The target is the ribosomal-processing cysteine protease Prp from Fusibacter.

Target sequence: MIKVIFATARNHFSGIKVTGHAYSDEPGRDLVCAAVSTLSQTLLNAIEVVGKIPEEEMLCQVEKGYLKFSIDSKWQSDSLDLVFKTILIGIEGIERTYPEYVKHIIKEVHEDVENF

Starting minibinder: GIEEKLERLRELLEKLLPGIRERFEKIVEKYLKEAESEKQKEDLILFGIANVRELIHYQAKLKEEGLSEEEIEEIMKDFIKDIDEDMREFKKSR

In silico complex, binder last:
């Protein structure tokens, strides 16, 4: 089971957390893990390119089976929201097709955009 | 079905230190008792499986860092608190 959390702050998207995508203990899961990983990596790349965000301000933690990324409020924008929403639509589609492999939430954060 | 998913959740729970397992079980039981439909109950069990996998990952990472079982259980109280919040938001969305 893969967990995907989209974070919002101040009425804009602020980040994503993906956990469980490196666990290879369920048959047929490799394709879903690859799909989620591709969408997650696309999101990060697109945010950096579209947002023109300096590499040192891409607040990213990557480990086996764990990805967490957030942006400071100064980088939030309608353009980045469109990028986040596009990836969210992809995640929702995977969840509809494979509801036993992926679950997501959208979570509002209030003080620290990294606290989710 | 639901029973198969519950069995999967039980198997994963056995991988947690007892203090962490007990705390997480109380959270899952709370939300399952409040489930408003069989579909929401099934979704809550699946989300519980996702959350217990995350707990197992953090536990393994802390063990690799050389922390004692007591230290691991203390640190993981914060992760369990975050999972309670995630479970609440998930239930509201489904």
């Amino acid at each position: 089971m893969i967990k995907v959390i989209f974070a919002t702050a101040r009425n804009h998207f602020s980040g994503i957390k993906v956990t469980g995508h490196a666990y290879s203990d369920e048959p047929g899961r490799d394709l879903v893990c690859a799909a989620v990983s591709t969408l997650s990596q696309t999101l990060l790349n697109a945010i950096e390119v579209v947002g023109k965000i300096p590499e040192e301000e891409m607040l990213c933690q990557v480990e086996k089976g764990y990805l967490k990324f957030s942006i400071d409020s100064k980088w939030q924008s309608d353009s980045l929201d469109l990028v986040f929403k596009t990836i969210l639509i992809g995640i929702e589609g995977i969840e509809r097709t494979y509801p036993e492999y992926v679950k997501h939430i959208i979570k509002e954060v209030h003080e620290d955009v990294e606290n989710f | 079905g639901i029973e198969e998913k519950l069995e999967r959740l039980r198997e994963l729970l056995e991988k947690l230190l007892p203090g962490i397992r007990e705390r997480f079980e109380k959270i899952v039981e709370k939300y399952l008792k409040e489930a408003e439909s069989e579909k929401q109950k099934e979704d809550l069990i699946l989300f519980g499986i996702a959350n217990v996998r995350e707990l197992i990952h953090y536990q393994a990472k802390l063990k690799e860092e050389g922390l004692s079982e007591e230290e691991i259980e203390e640190i993981m109280k914060d992760f369990i608190k975050d999972i309670d919040e995630d479970m609440r938001e998930f239930k509201k969305s489904r």

Every structure and outcome here comes from prediction, and no binding has been measured.

The first variant edits the binder at Ala50Val/Arg94Gly. Ala50, in helix 3, rests against the target's Met1, while Arg94, at the C-terminus, forms a salt bridge with target Glu95 and hydrogen bonds with target His104. The predicted effect is strongly negative, and the binder has no reliable placement. A branched valine may crowd Met1, though glycine also removes the arginine side chain, so the cause is not isolated.

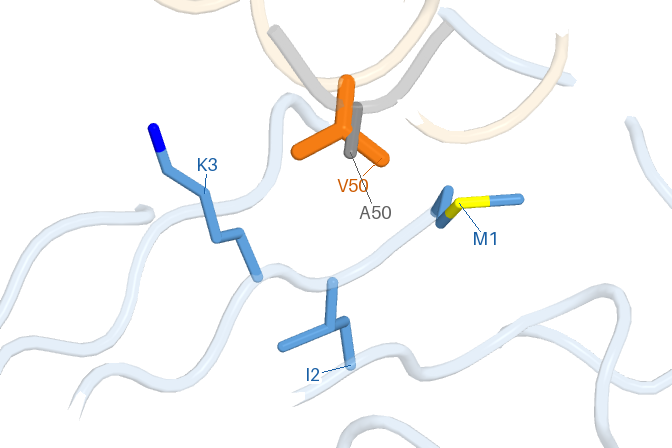
Ala50Val beside target Met1, Ile2 and Lys3, with the old side chain gray, the new one orange and target residues blue. Here and below, any dashes link polar atoms that lie close in one sampled model; only those that persist from model to model count as bonds in the text.

Glu42Ala/Arg94Lys changes the same arginine along with a helix 3 glutamate that lies near the like-charged target Glu100. By the score, the variant is about level with the starting design, which remains the current lead. Neither new residue keeps a steady target contact, although binder Asp43 now packs against target Lys103. Either the contacts of Arg94 matter little, or their loss is offset by relief of the repulsion at position 42.

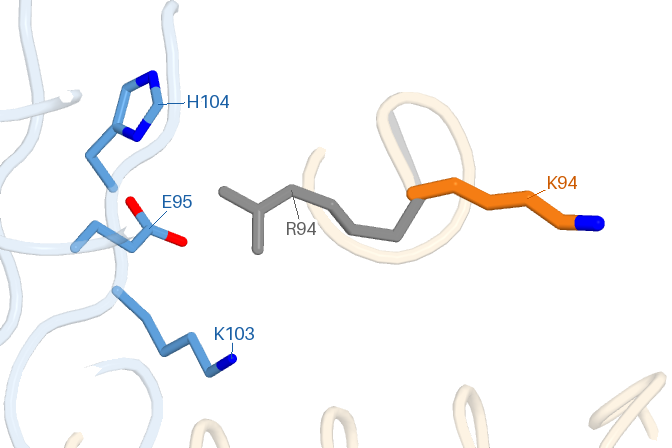
Arg94Lys with target Glu95, Lys103 and His104.

In Leu46Gln/Glu85Gln, the helix 3 leucine being replaced lies against target Met1, Glu100 and Lys103, and the helix 4 glutamate pairs with target Lys107. This variant is far inferior by the score, with no convincing complex. Leucine can shelter against methionine and the aliphatic stems of charged side chains, a role that probably suits a polar amide poorly. The lost charge at 85 may also contribute.

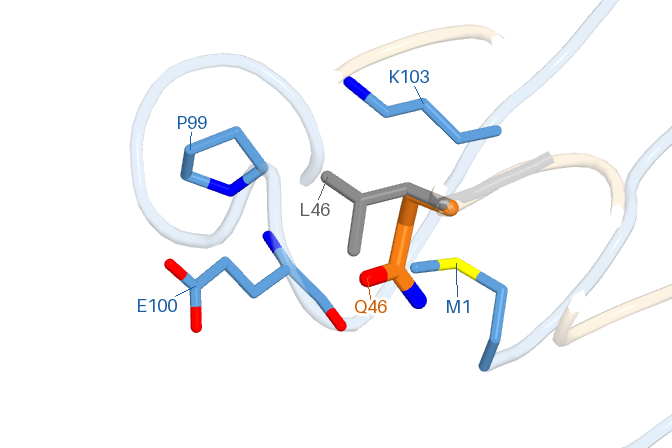
Leu46Gln overlaid on the earlier pose, with target Met1, Pro99, Glu100 and Lys103.

Gln40Met/Asp84Asn alters positions in helices 3 and 4, neither of which touches the target steadily. The predicted effect is positive, and the variant becomes the current lead. Met40 and Asn84 make no steady target contact either, so the interface does not explain the gain. An effect on the binder's own fold or net charge is possible.

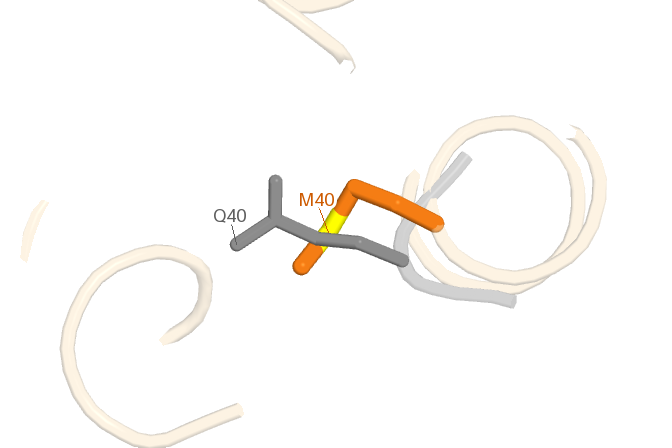
Gln40Met, with no target residue close enough to be drawn.

Next, on this background, comes Asp43Ser/Arg53Leu, both in helix 3. Asp43 forms a salt bridge with target Lys103, and Arg53 only grazes target Met1 and Tyr23. The variant falls far below the current lead, and its docking is uncertain. Serine cannot supply the charge that complements Lys103, while leucine puts a hydrophobic group near an acidic target loop that may prefer arginine.

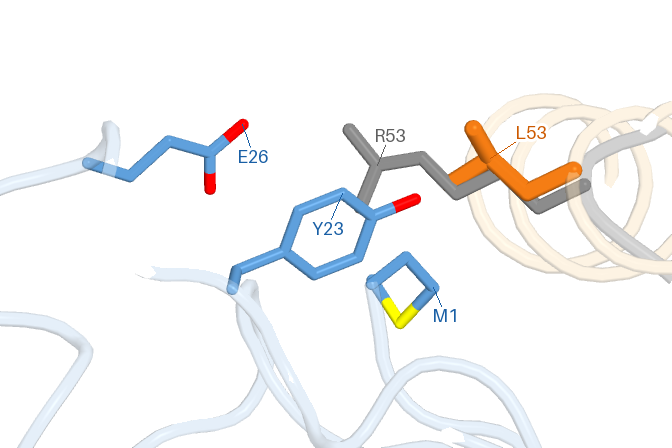
Arg53Leu overlaid on the earlier pose, with target Met1, Tyr23 and Glu26.

Asn51Gln/Tyr58Met moves further along helix 3. Asn51 hydrogen bonds to target Lys3, and Tyr58 both packs against and hydrogen bonds to target Tyr66. Here the predicted effect is sharply negative, leaving no dependable binding geometry. Glutamine retains the amide but may carry it too far for Lys3, and methionine offers Tyr66 neither a ring nor a hydroxyl.

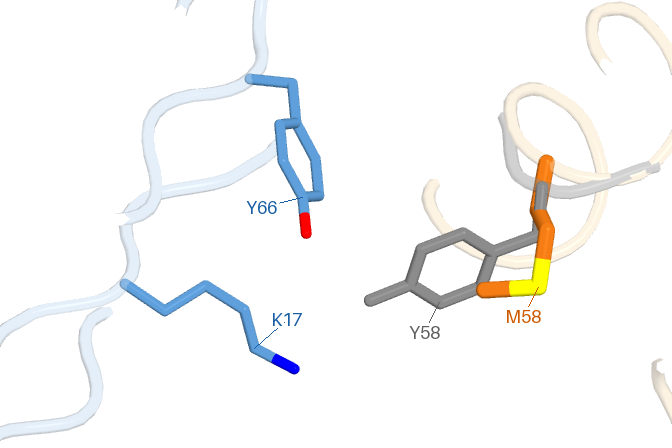
Tyr58Met overlaid on the earlier pose, with target Lys17 and Tyr66.

Phe47Tyr/Ile49Tyr introduces tyrosines into helix 3. Phe47 sits on the target's strands, against Lys3, Lys103 and Ile105, and Ile49 packs against target Met1. By the score, the result is much inferior to the current lead. Tyr47 keeps Lys3 and Lys103 but loses Ile105, and Tyr49 only brushes Met1. Elsewhere, binder Lys5 loses target Glu100 and binder Leu46 loses target Lys103, although binder Asp86 gains packing against target Lys3. The added bulk and polarity seem to shift the helix out of a snug fit.

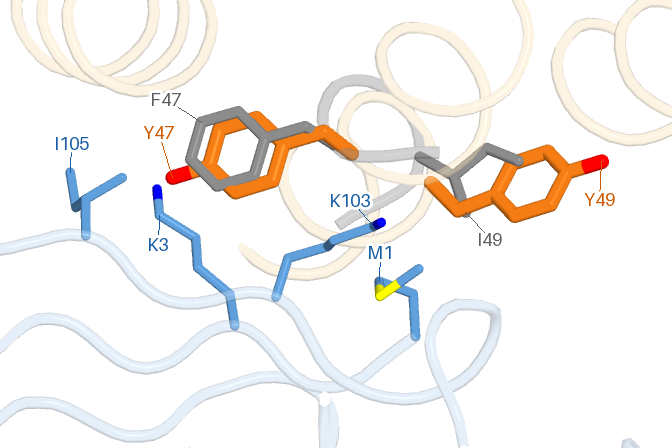
Phe47Tyr/Ile49Tyr with target Met1, Lys3, Lys103 and Ile105.

The following variant is Glu54Tyr/Ile83Thr. Glu54, in helix 3, bridges target Lys3 and Lys17 and packs against target Thr19, whereas Ile83, in helix 4, makes only glancing contact with Lys3. The predicted effect is large and negative, and no trustworthy complex emerges. A carboxylate is well suited to a spot between lysines, and a bulky neutral ring probably is not. Threonine at 83 could also loosen the binder's own packing.

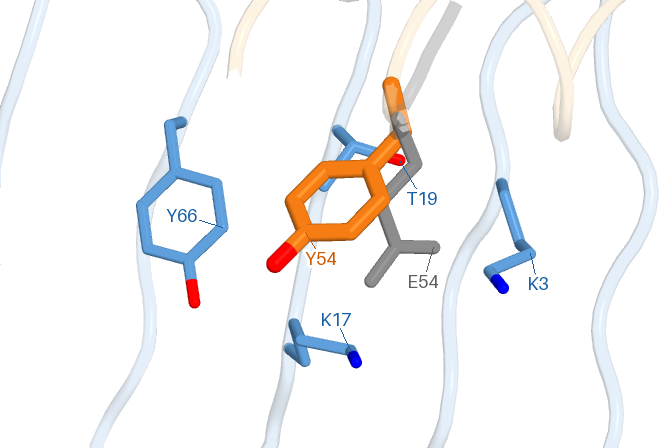
Glu54Tyr overlaid on the earlier pose, with target Lys3, Lys17, Thr19 and Tyr66.

Glu54Tyr/Asp86Gly pairs that tyrosine with an edit in helix 4, where Asp86 forms salt bridges with target Lys3 and Lys107 and rests against target Ile105. This too is far inferior by the score and lacks a settled position. Target Lys3 is deprived of its acidic partners, and glycine tends to weaken helices. The shared Glu54Tyr is a natural suspect, but it has not been tested alone.

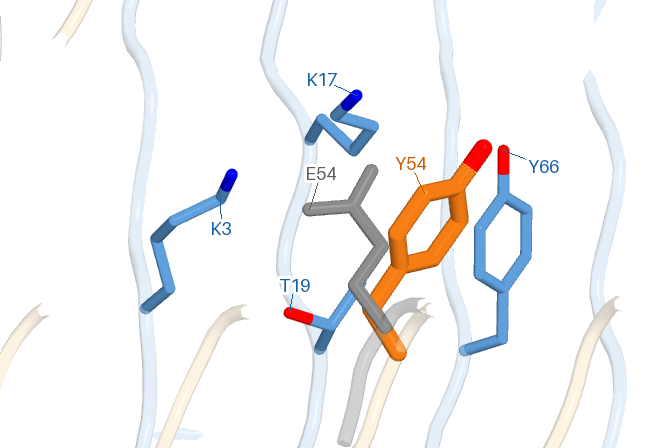
Glu54Tyr from this variant overlaid on the earlier pose, with target Lys3, Lys17, Thr19 and Tyr66.

With Tyr58Phe/Lys61Tyr, the edits fall on the binder tyrosine that meets target Tyr66 and on a helix 3 lysine that packs and pairs with target Glu63. The predicted effect is strongly negative. Phe58 has no steady target contact despite keeping the ring, and Tyr61 scarcely reaches Glu63. This end of the helix appears to rely on polar anchors: the hydroxyl at 58, the positive charge at 61, or both.

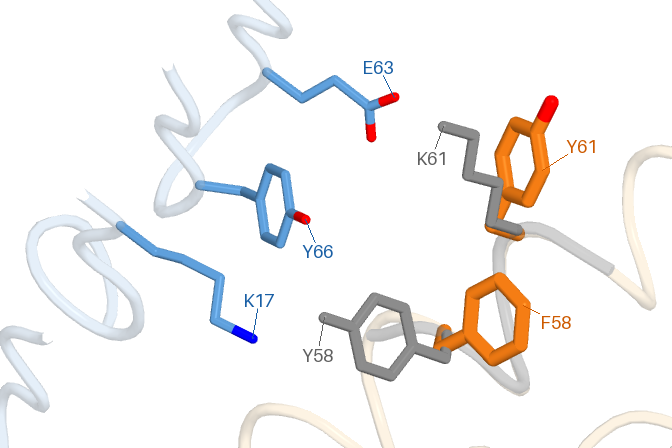
Tyr58Phe/Lys61Tyr with target Lys17, Glu63 and Tyr66.

Arg53Thr/Phe90Glu replaces the arginine that skims target Met1 and Tyr23, together with a helix 4 phenylalanine lying on target Lys103 and Ile105. The variant ranks well below the current lead, with its placement unresolved. Glutamate might in principle pair with Lys103, but it would make a poor cover for hydrophobic Ile105. The loss of Arg53 may count as well.

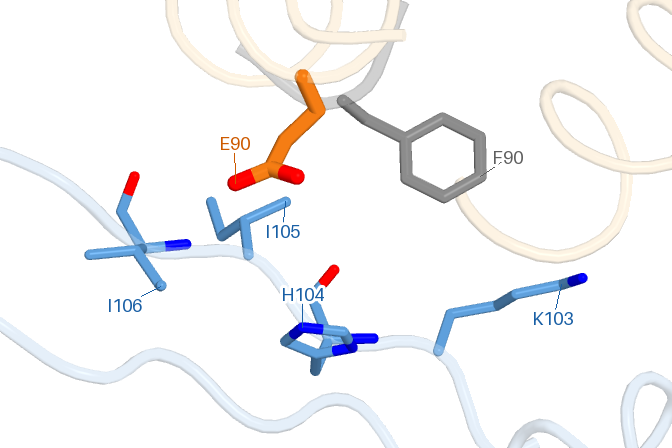
Phe90Glu overlaid on the earlier pose, with target Lys103, His104, Ile105 and Ile106.

His57Lys/Phe90Ile combines another substitution for that phenylalanine with one in helix 3, where His57 hydrogen bonds to target Glu63 and packs against it and target Tyr66. By the score it is greatly inferior, and the prediction gives no firm arrangement. Isoleucine is hydrophobic but may lack the reach and flat face of phenylalanine. Lysine complements Glu63 in charge but has no ring to lay against Tyr66.

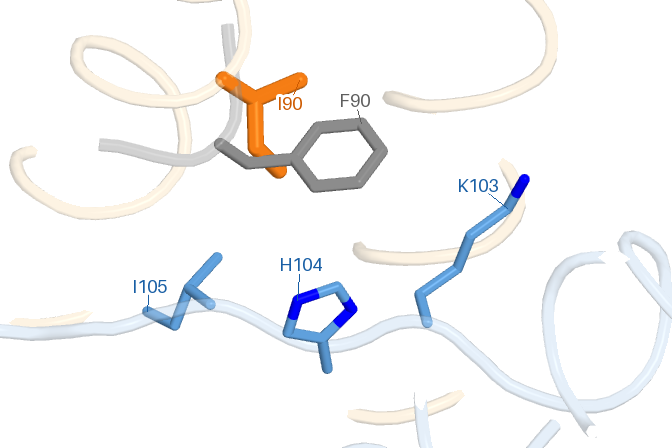
Phe90Ile overlaid on the earlier pose, with target Lys103, His104 and Ile105.

In Asn51Gln/Glu54Asn, both of the original binder residues engage target Lys3, and Glu54 also reaches target Lys17 and Thr19. The predicted effect is heavily negative, with no credible docking. Asparagine at 54 is shorter and neutral, so like tyrosine it cannot form the salt bridges. This fits a need for negative charge there, although Asn51Gln has now appeared in another poor variant and may share the blame.

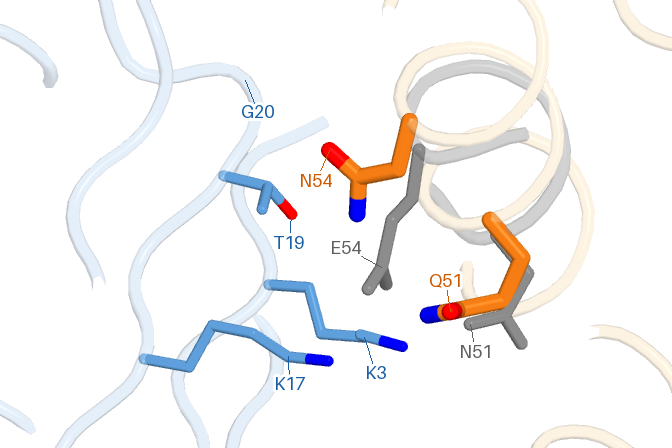
Asn51Gln/Glu54Asn overlaid on the earlier pose, with target Lys3, Lys17, Thr19 and Gly20.

Glu11Lys/Asp82Asn edits a helix 1 glutamate with no steady target contact and a helix 4 aspartate that lightly touches target Lys107. The variant is superior by the score and takes over as the current lead. Asn82 hydrogen bonds to target Asn115 and makes a backbone hydrogen bond with target Lys107. Binder Glu85 gains packing against Lys107, while binder Lys5 loses its packing against target Glu100. An amide can donate as well as accept hydrogen bonds, which may suit this edge of the site. Lys11 makes no steady contact, but an indirect contribution cannot be excluded.

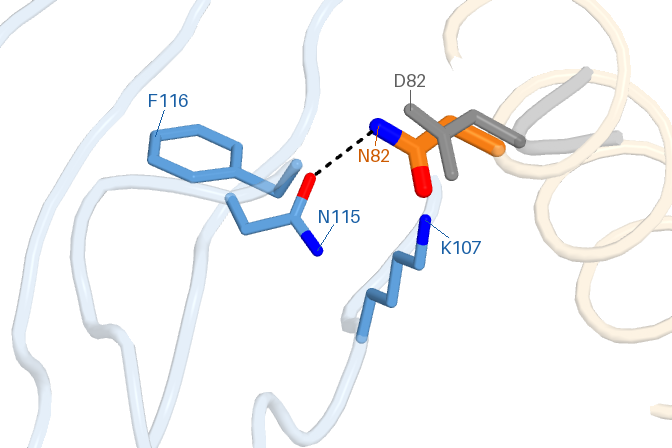
Asp82Asn with target Lys107, Asn115 and Phe116.

Built on that design, Phe47Leu/Glu54Pro changes the binder ring lying on target Lys3, Lys103 and Ile105 and the glutamate between target Lys3 and Lys17. The predicted effect is severely negative, and the binder finds no clear position. Proline removes the charge and is likely to distort helix 3, so little can be concluded about the smaller leucine at 47.

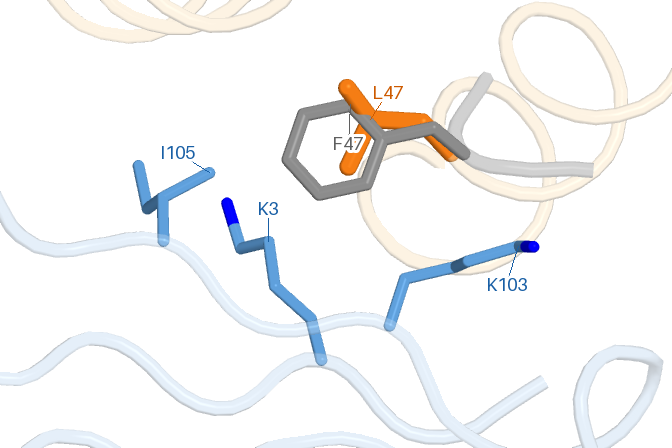
Phe47Leu overlaid on the earlier pose, with target Lys3, Lys103 and Ile105.

His57Asn/Glu89Arg substitutes the histidine that meets target Glu63 and Tyr66, and a helix 4 glutamate in faint contact with target Ile105, Ile106 and Lys107. It proves far inferior by the score, without a reliable complex. Asparagine can hydrogen bond but, like lysine, lacks the ring that may matter at 57. Arginine at 89 could also be repelled by Lys107.

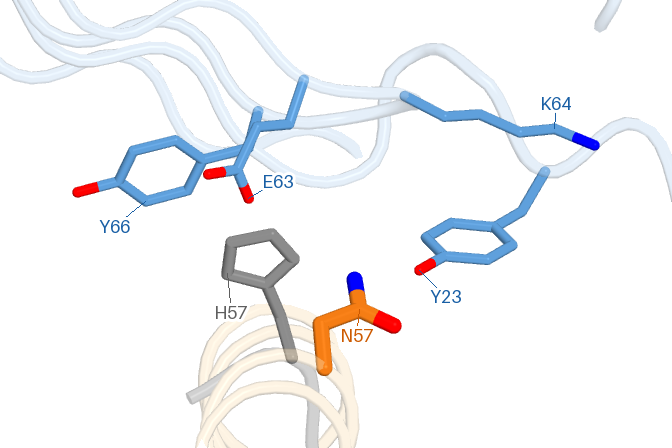
His57Asn overlaid on the earlier pose, with target Tyr23, Glu63, Lys64 and Tyr66.

Arg8Lys/Ile83Met involves a helix 1 arginine that forms a salt bridge with target Glu26, and the isoleucine that grazes target Lys3. The predicted effect is very unfavorable, and the docking becomes doubtful. The contacts do not readily explain so large a drop from such conservative edits. Lysine may be too short for Glu26, or Ile83, also replaced in an earlier poor variant, may support the binder's fold.

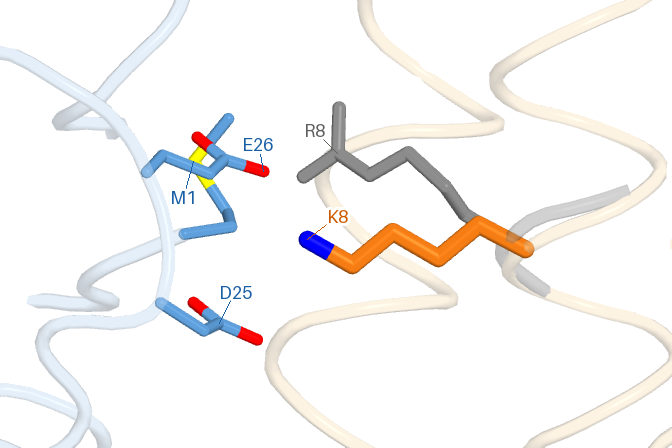
Arg8Lys overlaid on the earlier pose, with target Met1, Asp25 and Glu26.

Asn82Tyr/Phe90Tyr places tyrosines in helix 4. Asn82 hydrogen bonds with target Lys107 and Asn115, and Phe90 covers target Lys103 and Ile105. Against the current lead the variant is much inferior, and no pose is well supported. A large ring at 82 probably cannot reproduce the amide's bonding, and a hydroxyl at 90 may be hard to accommodate. Every replacement of Phe90 has accompanied a large loss, always alongside another edit.

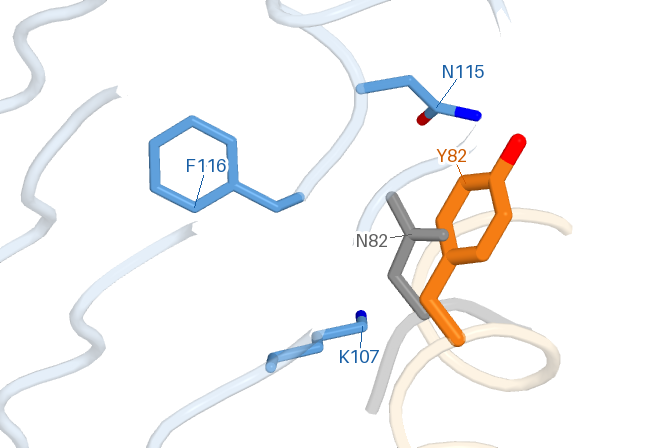
Asn82Tyr overlaid on the earlier pose, with target Lys107, Asn115 and Phe116.

Asp43Asn/Leu46Phe edits the binder aspartate paired with target Lys103 and the leucine set among target Met1, Glu100 and Lys103. The predicted effect is strongly negative, with no secure placement. Asparagine, like serine, gives up the charge at 43. Phenylalanine keeps position 46 hydrophobic but may be too large, so together with the glutamine variant it suggests that both size and polarity matter there.

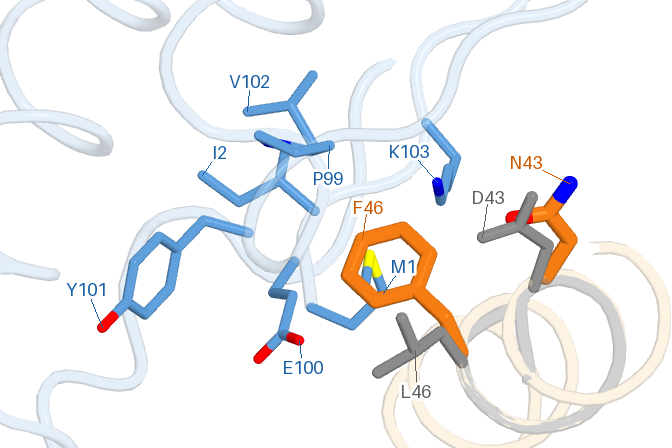
Asp43Asn/Leu46Phe overlaid on the earlier pose, with target Met1, Ile2, Pro99, Glu100, Tyr101, Val102 and Lys103.

The best design overall carries Glu11Lys/Gln40Met/Asp82Asn/Asp84Asn. It is far superior to the start by the score, and its interface is predicted with confidence.

Final sequence: GIEEKLERLRKLLEKLLPGIRERFEKIVEKYLKEAESEKMKEDLILFGIANVRELIHYQAKLKEEGLSEEEIEEIMKDFIKNINEDMREFKKSR

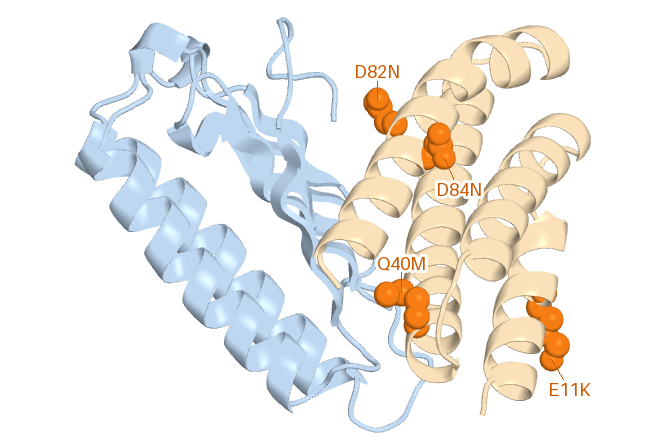
The final complex, with the target pale blue, the binder pale orange and side chains that differ from the start as orange spheres.

For this target, the predictions favor a binder whose helices 3 and 4 lay hydrophobic side chains on the target's strands and surround them with matched charges. Because edits came in pairs, the preferences at individual positions are inferences. Phenylalanines at binder positions 47 and 90 cover target Ile105 and the neighboring lysine stems, while Leu46, Ile49 and a small Ala50 fit around target Met1. The target's lysines call for acids on the binder: Glu54 for Lys3 and Lys17, Asp86 for Lys3 and Lys107, Asp43 for Lys103 and Glu85 for Lys107. Binder Asn51 adds a hydrogen bond to Lys3.

At the margins, the predictions favor binder His57, Tyr58 and Lys61 against target Glu63 and Tyr66, and an amide at 82 near target Lys107 and Asn115. In the final model, binder Lys5, Arg8 and Arg53 pair with target Glu100, Glu26 and Asp25, respectively. Binder positions 42 and 94 appear more tolerant. The changes to avoid are neutralizing the paired acids, resizing or adding polarity to the hydrophobic contacts, and putting proline or glycine into the interface helices. The predicted gains come from edits at the rim or away from the target, with the central contacts left intact.